# A nanobody against the plasmid stabilization system protein of Sulfurimonas

## The surface under the binder

The target is a plasmid stabilization system protein from Sulfurimonas, possibly one domain of a longer chain. The binder, a nanobody, covers a patch built from helices and strands. The helices supply S12, E15, I16, K18, F19, F22, D23 and R27, and the strands supply Y68, I86, K87 and K88. The patch is therefore mixed: greasy and aromatic side chains (I16, F19, F22) lie among acids (E15, D23) and several lysines.

Target sequence: MRIVRSKKYTTSLQEIMKFISFDSKNRALGFRNQLDKQISNIVNMPYKCRKSIYFDDEDIRDLIYKGYTIVYKVDEEKSTITIAGIKKYKAEL

Starting nanobody: QVQLVESGGGLVQAGGSLRLSCAASGRTDGIVVMGWFRQAPGKERESVAAILLSLGILHYADSVKGRFTISRDNSKNTVYLQMNSLKPEDTAVYYCAALANIDDDDGDGELYWGQGTQVTVSS

Computed backbone of the complex, before any changes:
């Protein structure tokens, strides 16, 4: 299976990277590197992550990393995993 | 391009409160992040608080968590820093900062600074 990153994901990630780098460029690079490693590992067990809480579809899954949710869809017919977006839980207050 | 004007600094006793304001003007539609840094005498400038404007994500330095709150007013291109339970260790020049995508999408954006406002906390 191959991984495809959507424009929505890429655009949101760029904004998040800028936000983290505002405080620390090294922390932003570490965040991206570890996130890319987590994403690349999805192909080993595409359904290991929980069913997405945002969609009623068994093929849409949520990868949780550092308080962010990465939403992806498994397309077995095309042998493709699409990284659809990245979100942060808007906590409390 | 982007101009930042801080206000609200001053002298306050320990345990007191201050509210800093930072008004942005110029090419404000490209601003991605706004926040506050501070620099005490003999120390390096350090991050205090920040907000990612598009997603509303907040960050605070550990030393100010629970005491300081960053907020924004979209209608005025203004961010605020509410500083409560102030300590002498909070004494510093406070700088507003903004990261903006003015010219292109290739780079990390440009960082703009205010002139700074002095905060002095006495015991």
């Amino acid at each position: 299976m191959r991984i495809v990153r959507s424009k929505k994901y890429t655009t949101s990630l760029q904004e998040i990277m800028k936000f983290i780098s505002f405080d620390s460029k090294n922390r932003a690079l570490g965040f991206r590197n570890q996130l890319d490693k987590q994403i690349s590992n999805i192909v080993n067990m595409p359904y290991k992550c929980r069913k997405s809480i945002y969609f009623d579809d068994e093929d849409i899954r949520d990868l949780i990393y550092k308080g962010y949710t990465i939403v992806y869809k498994v397309d077995e017919e095309k042998s493709t995993i699409t990284i659809a977006g990245i979100k942060k839980y808007k906590a409390e207050l | 391009q982007v101009q930042l004007v801080e206000s609200g600094g001053g002298l306050v006793q320990a345990g007191g409160s201050l509210r800093l304001s930072c008004a942005a003007s110029g090419r404000t539609d490209g601003i991605v992040v706004m926040g506050w840094f501070r620099q005490a005498p003999g120390k390096e400038r350090e991050s205090v608080a920040a907000i990612l404007l598009s997603l509303g994500i907040l960050h605070y330095a550990d030393s100010v968590k629970g005491r300081f709150t960053i907020s924004r007013d979209n209608s005025k291109n203004t961010v605020y820093l509410q500083m409560n339970s102030l300590k002498p260790e909070d004494t510093a020049v406070y700088y507003c900062a903004a990261l903006a995508n003015i010219d292109d999408d290739d780079g990390d954006g440009e960082l703009y600074w205010g002139q700074g406002t002095q905060v002095t906390v006495s015991s």

Residues are numbered sequentially along each chain, not by an antibody scheme. Every structure and every verdict on binding below was computed, and none has been tested at the bench.

In the starting model, the binder's V33, F37, A50, A97, L99 and L111 all packed against the target's F22. L52, in CDR2, lay against E15, I16 and F19, while L55 touched I16 and I57 met F19 and K88. Polar contacts surrounded this greasy center: the binder's S47 hydrogen-bonded to D23, S54 to E15, and N101 to K18. Each mutant below carried one substitution and was compared with the parent sequence, meaning the best design up to that point.

## The acidic loop, the end of CDR2 and the floor of CDR1

The first mutant carried D108K, in the acidic stretch of CDR3. It was computed to be level with the parent sequence, which stayed in place. D108 had only grazed the target's K18 and K25, and K108 made no steady contact. Swapping an acid for a base beside two lysines might be expected to hurt, but so light a contact probably carried little weight.

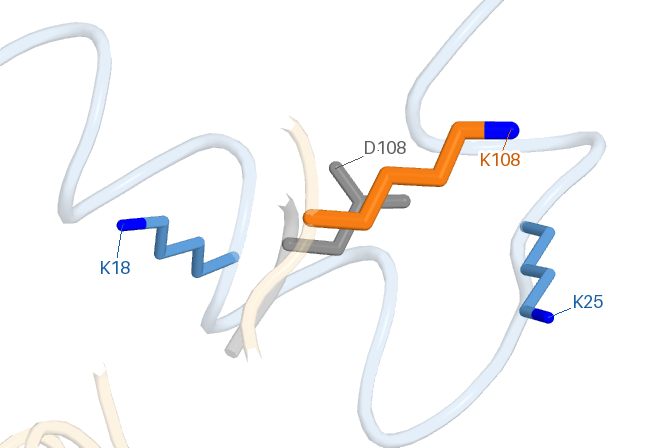
D108K in CDR3, with the old side chain in gray, the new one in orange and the target's K18 and K25 in blue. Only one of the repeated predictions is pictured each time, with dashes for its possible hydrogen bonds; the discussion ignores those that don't recur across predictions.

I57V, near the end of CDR2, came out ahead in the prediction and became the new parent sequence. I57 had packed on the target's F19 and K88. V57 kept both contacts and added Y68, while the backbone of neighboring G56 gained a hydrogen bond to K88. Valine is smaller than isoleucine but just as nonpolar, so the gain probably reflects a better fit among these side chains.

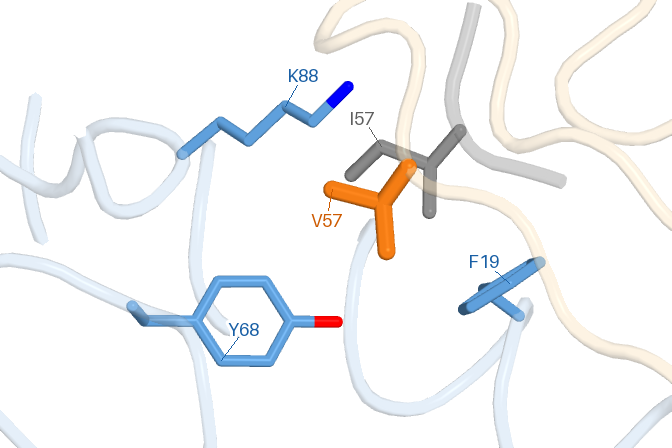
I57V in CDR2, shown with the target's F19, Y68 and K88.

M34V, at the end of CDR1, left the prediction essentially unchanged, and the parent sequence was kept. Both M34 and V34 merely brushed the target's F22. The binder's A97 lost its packing on F22 in this model, yet the verdict did not move. One nonpolar side chain had replaced another at a site with little direct contact.

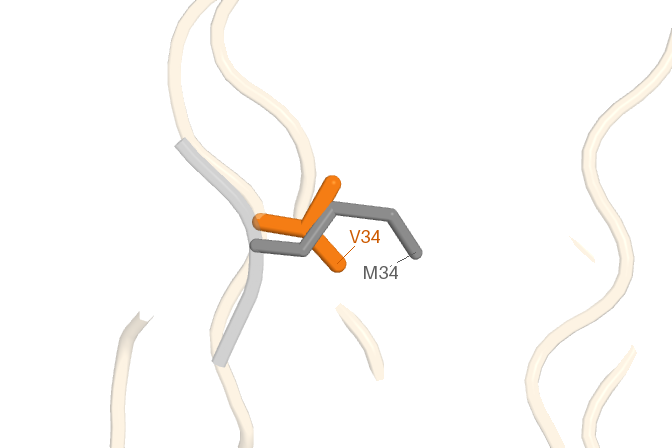
M34V in CDR1, where no target residue is close enough to be drawn.

D106T, back in the acidic part of CDR3, was predicted to be neither better nor worse, so it was not carried forward. D106 had made only a glancing contact with the target's Q14, and T106 made no steady one. Losing the negative charge seems to have mattered little where so little was being touched.

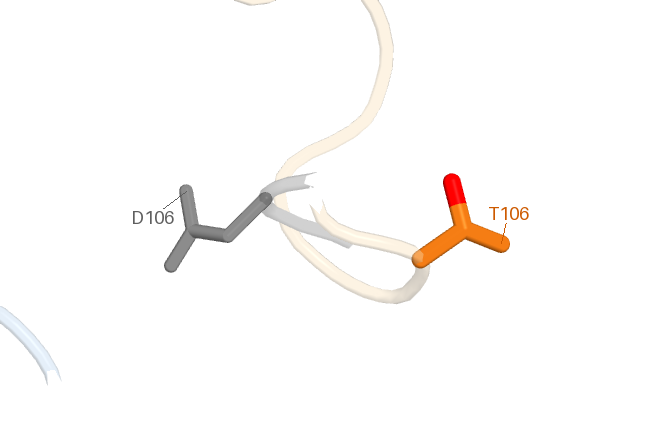
D106T in CDR3, with the old binder laid onto the new pose and no target residue close enough to be drawn.

## The greasy center and the base of CDR3

L52F, in the middle of CDR2, was strongly disfavored by the calculation, and the parent sequence stayed. L52 had packed on the target's E15, I16 and F19, a central position. With F52 the calculation no longer settled on a placement it could trust, so the new contacts cannot be read. Phenylalanine is nonpolar too, but bulkier and aromatic, which suggests that this site is sensitive to size and shape as well as greasiness.

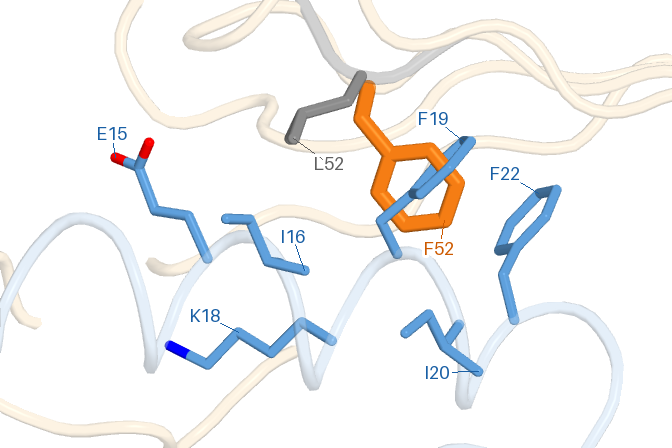
L52F in CDR2, with the variant laid onto the earlier design's pose beside the target's E15, I16, K18, F19, I20 and F22.

A98E, at the base of CDR3, came out behind in the prediction and was dropped. A98 had only brushed the target's F22, and E98 made no steady contact of its own. The hydrogen bond from the binder's N101 to the target's K18 also disappeared. A larger, charged side chain appears to suit this spot poorly, perhaps by disturbing the loop that holds N101.

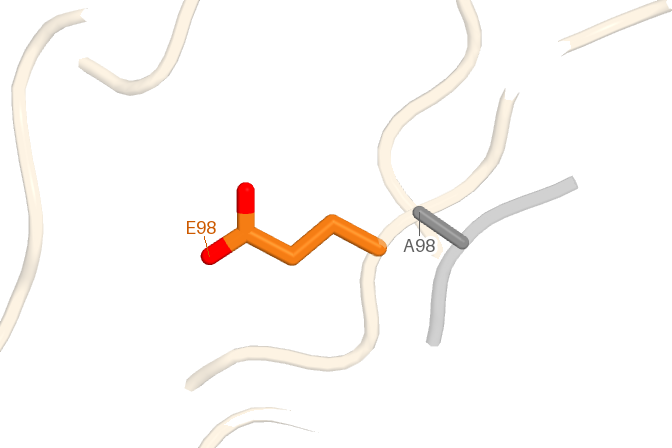
A98E in CDR3, where no target residue is close enough to be drawn.

## Between the helix and the strand lysines

L55M, in CDR2, was predicted to boost binding and was adopted as the parent sequence. L55 had packed on the target's I16 alone, whereas M55 reached S12, I16 and K87. Methionine's long, flexible, nonpolar side chain plausibly suits a place where a greasy residue sits next to the carbon chain of a lysine.

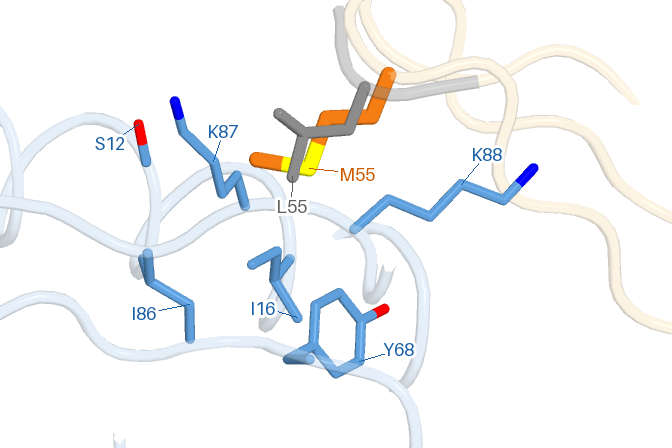
L55M in CDR2, shown with the target's S12, I16, Y68, I86, K87 and K88.

N101Y, in CDR3, brought a large predicted loss, and the parent sequence was retained. N101 had hydrogen-bonded to the target's K18. Y101 packed on that lysine instead, and the hydrogen bond was gone. Elsewhere, the binder's V32 lost its packing on E15 and L99 its packing on K18, while M55 gained a contact with Y68. The much larger aromatic ring probably cost more through these shifts than it returned in packing.

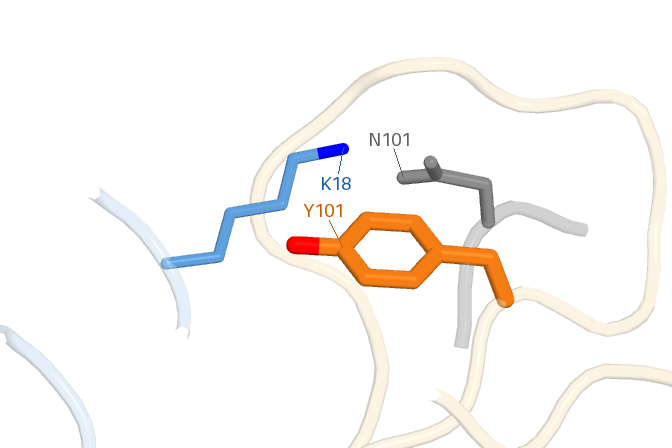
N101Y in CDR3, shown with the target's K18.

L58R, beside V57 in CDR2, was computed to be about equal to the parent sequence, which was kept. L58 had lightly touched the target's F19. R58 instead placed a positive charge near K88, also positive. Such a pairing should be mildly repulsive, but no clear penalty appeared in the prediction.

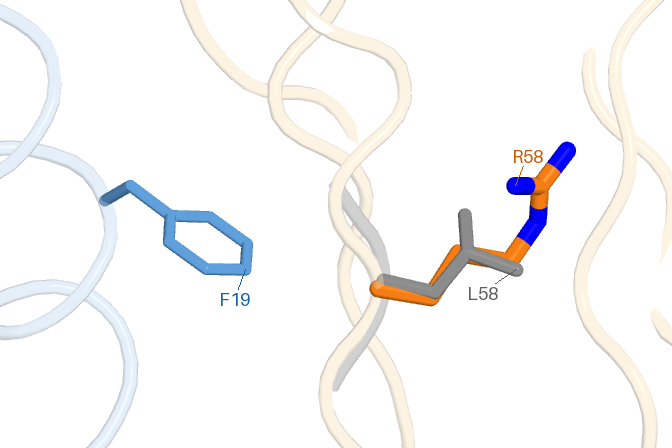
L58R in CDR2, shown with the target's F19.

M55W returned to the position that had just accepted methionine, and it was computed to be highly unfavorable. The parent sequence kept M55. On paper W55 did more than M55: it held S12, I16 and K87, added Y68 and I86, and hydrogen-bonded to E15. Against that, the binder's V57 lost its packing on Y68. The contact list does not account for so large a loss; the bulk of tryptophan may have strained its surroundings.

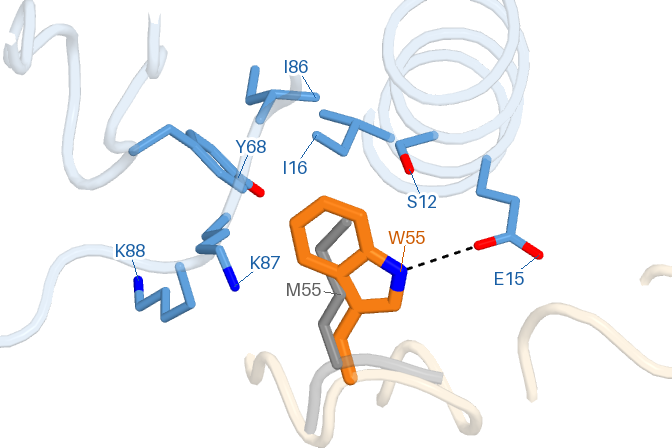
M55W in CDR2, shown with the target's S12, E15, I16, Y68, I86, K87 and K88.

## The far side of CDR3

G109S, late in CDR3, was favored by the calculation and became the parent sequence. G109 had made no steady contact, and S109 only grazed the target's K18. That faint touch hardly explains a plain gain. Serine is usually less flexible than glycine, so a steadier loop is one possible reason, though the contacts cannot confirm it.

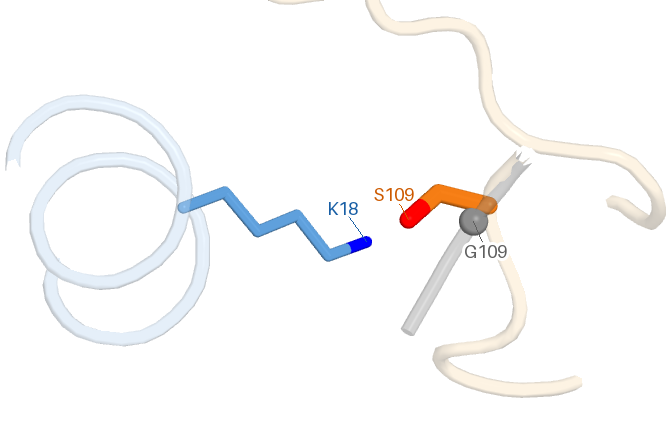
G109S in CDR3, shown with the target's K18.

I102Y, next to N101, was predicted to diminish binding, and the parent sequence stood. Neither I102 nor Y102 had a steady contact with the target. What did change was next door, where N101 lost its hydrogen bond to the target's K18. The larger, more polar side chain may have nudged its neighbor out of place, an effect passed along the loop.

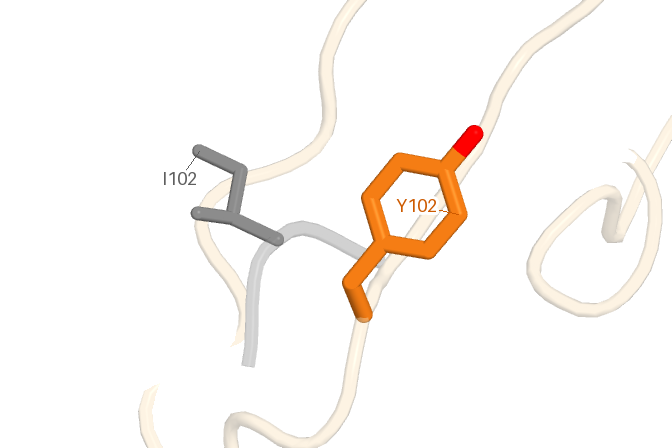
I102Y in CDR3, where no target residue is close enough to be drawn.

D103P, one position further along, made no appreciable difference to the prediction and was not kept. Both D103 and P103 lacked steady contact with the target. Proline restricts the backbone and removes a charge, yet the model seemed indifferent to both changes here.

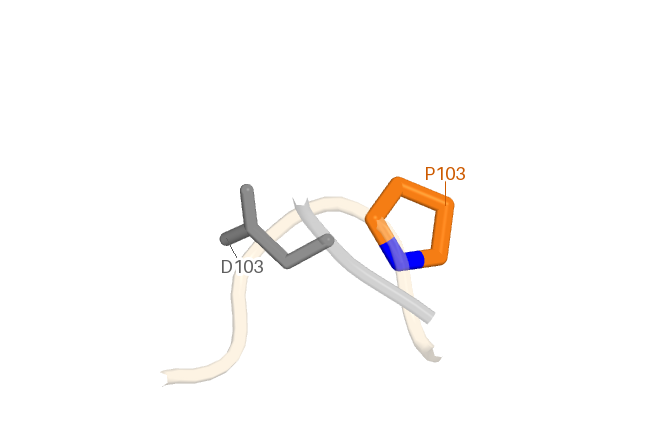
D103P in CDR3, where no target residue is close enough to be drawn.

## CDR1 against the phenylalanines

D29S, early in CDR1, scored no clear change in the prediction, leaving the parent sequence as it was. Neither the acidic D29 nor the smaller, neutral S29 steadily touched the target. With no contact to gain or lose, an even result is unsurprising.

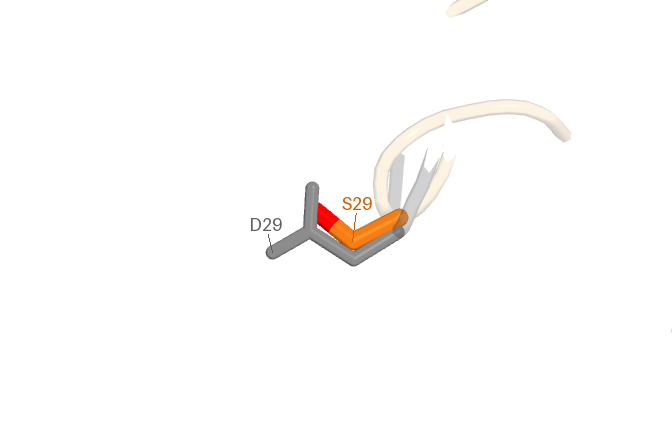
D29S in CDR1, where no target residue is close enough to be drawn.

V33Q, deeper in CDR1, was disfavored by the calculation by a wide margin, so V33 stayed. V33 had packed on the target's F19 and F22. With Q33 there was no placement the calculation could stand behind, and nothing firm can be said about new contacts. A polar side chain facing two phenylalanines is a plausible source of the trouble.

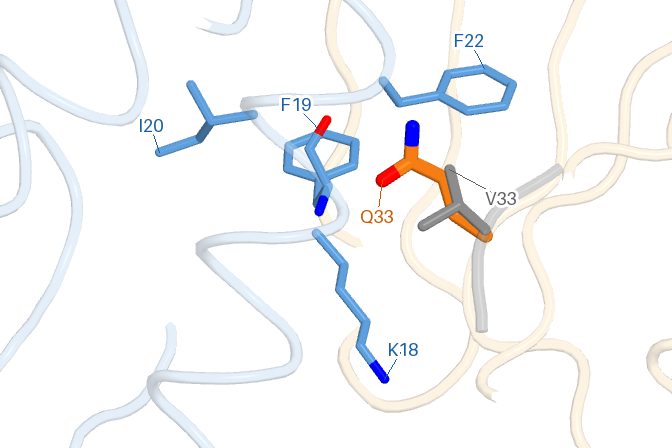
V33Q in CDR1, with the variant laid onto the earlier design's pose beside the target's K18, F19, I20 and F22.

V33A tested the same position with a side chain that was still nonpolar but smaller, and it too came out far behind in the prediction. The parent sequence held. A33 kept its packing on the target's F22 but lost F19, although the binder's A50 picked up a contact with F19. Taken with V33Q, this suggests that the site needs a side chain that is both nonpolar and large enough to fill the space.

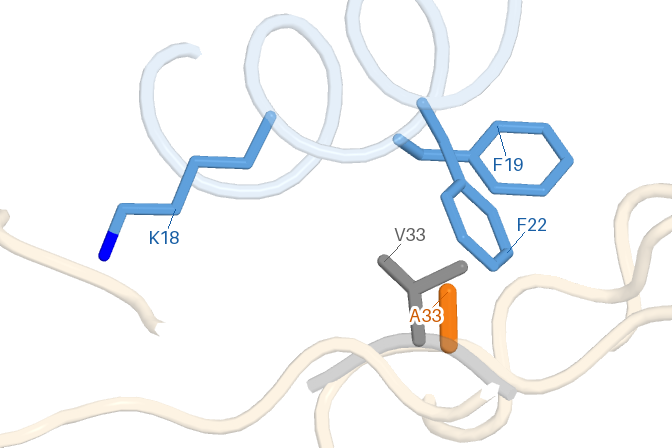
V33A in CDR1, shown with the target's K18, F19 and F22.

## A backbone contact and the supports of CDR2

G107A, in CDR3, gave a predicted result on a par with the parent sequence, which remained. The backbone of G107 had hydrogen-bonded to the target's K18, and A107 made no steady contact. The modelled bond was lost without a visible cost, so it probably contributed little.

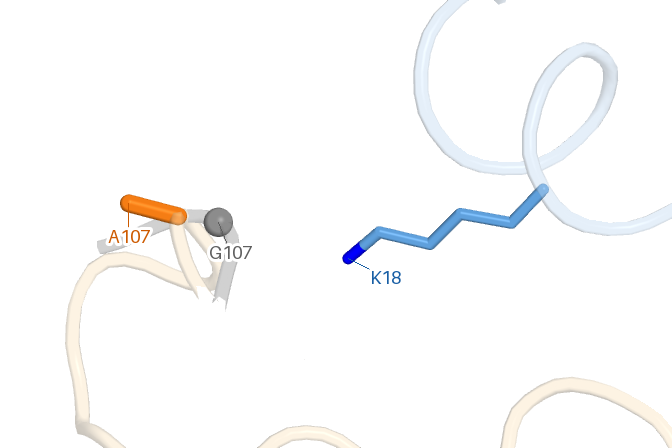
G107A in CDR3, shown with the target's K18.

I51G, in CDR2 beside L52, carried a large predicted loss and was set aside. Both I51 and G51 only skimmed the target's F19, so direct contacts do not explain the result. Glycine removes the whole side chain and loosens the backbone, which may have unsettled the neighboring CDR2 residues that do pack on the target.

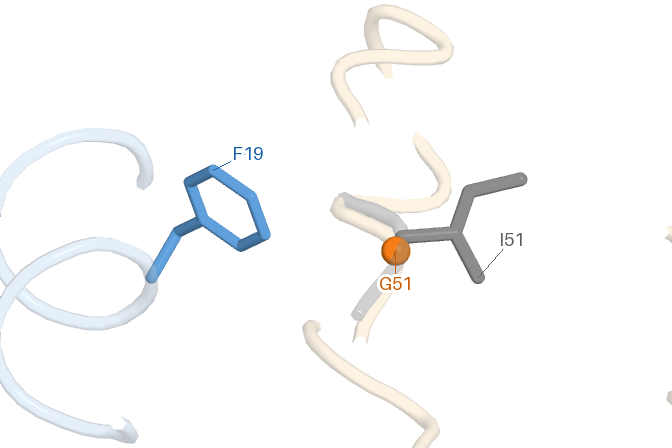
I51G in CDR2, shown with the target's F19.

S54A, also in CDR2, was computed to be unfavorable, and the parent sequence was kept. S54 had hydrogen-bonded to the target's E15, whereas A54 only brushed it. Alanine is close to serine in size but cannot form a side-chain hydrogen bond, so the loss of that polar contact is a likely reason.

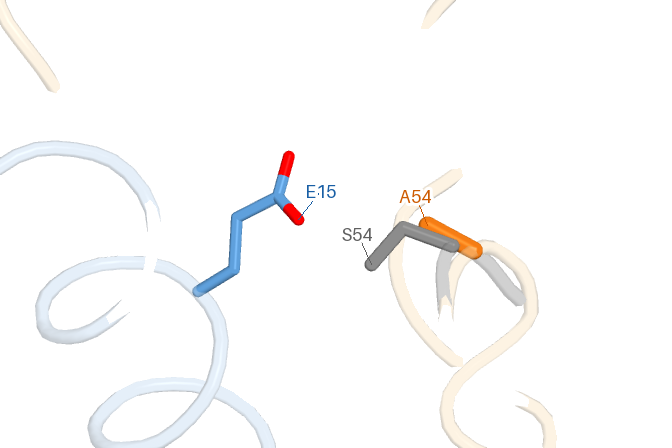
S54A in CDR2, shown with the target's E15.

The overall best design therefore carried three substitutions, I57V, L55M and G109S. It was predicted to be far better than the starting nanobody, with a confidently modelled interface.

Final nanobody: QVQLVESGGGLVQAGGSLRLSCAASGRTDGIVVMGWFRQAPGKERESVAAILLSMGVLHYADSVKGRFTISRDNSKNTVYLQMNSLKPEDTAVYYCAALANIDDDDGDSELYWGQGTQVTVSS

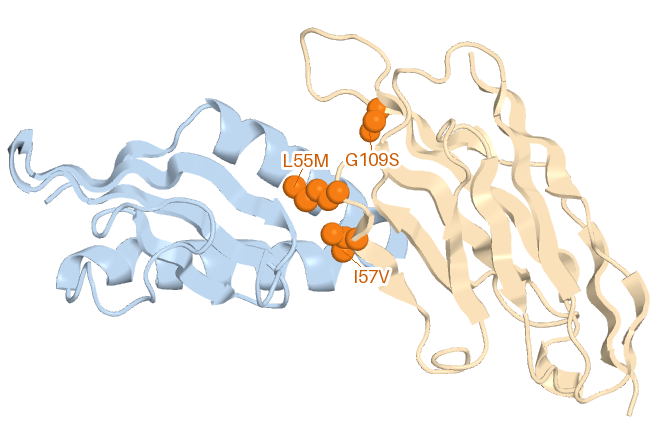
The whole final complex, with the target in pale blue, the binder in pale orange and the side chains that differ from the start as orange spheres.

## What this target wants from a binder

The predictions favored a nonpolar center matched closely in size to the target's F19, F22 and I16. At V33, valine outdid both polar glutamine and smaller alanine. At L52, leucine outdid phenylalanine. I51 hardly touched the target, yet its replacement by glycine was heavily penalized, so residues that support the center deserve care as well.

Toward the strands, the predictions favored modest, nonpolar side chains: valine at position 57, near F19, Y68 and K88, and methionine at position 55, near I16 and K87. Tryptophan at 55 made more contacts and still fared much worse, a warning against judging a substitution by its contact count.

Around this center, small polar side chains were favored where they met charged partners: serine at 54 for E15, and asparagine at 101 for K18. The N101 bond was also lost in the disfavored A98E and I102Y mutants, though those substitutions may have done harm in other ways. Serine at 109 was favored for reasons the contacts leave open.

Other sites looked tolerant of the single changes tried: D29, M34, L58, D103, D106, G107 and D108. F37, S47, A50, H59, A97, L99 and L111 also touched the target in the model but were never substituted, so their importance remains an inference from contacts alone. For this patch, the predictions advise filling the greasy center snugly, keeping the small polar contacts at its rim, and avoiding oversized aromatic rings at positions 52, 55 and 101.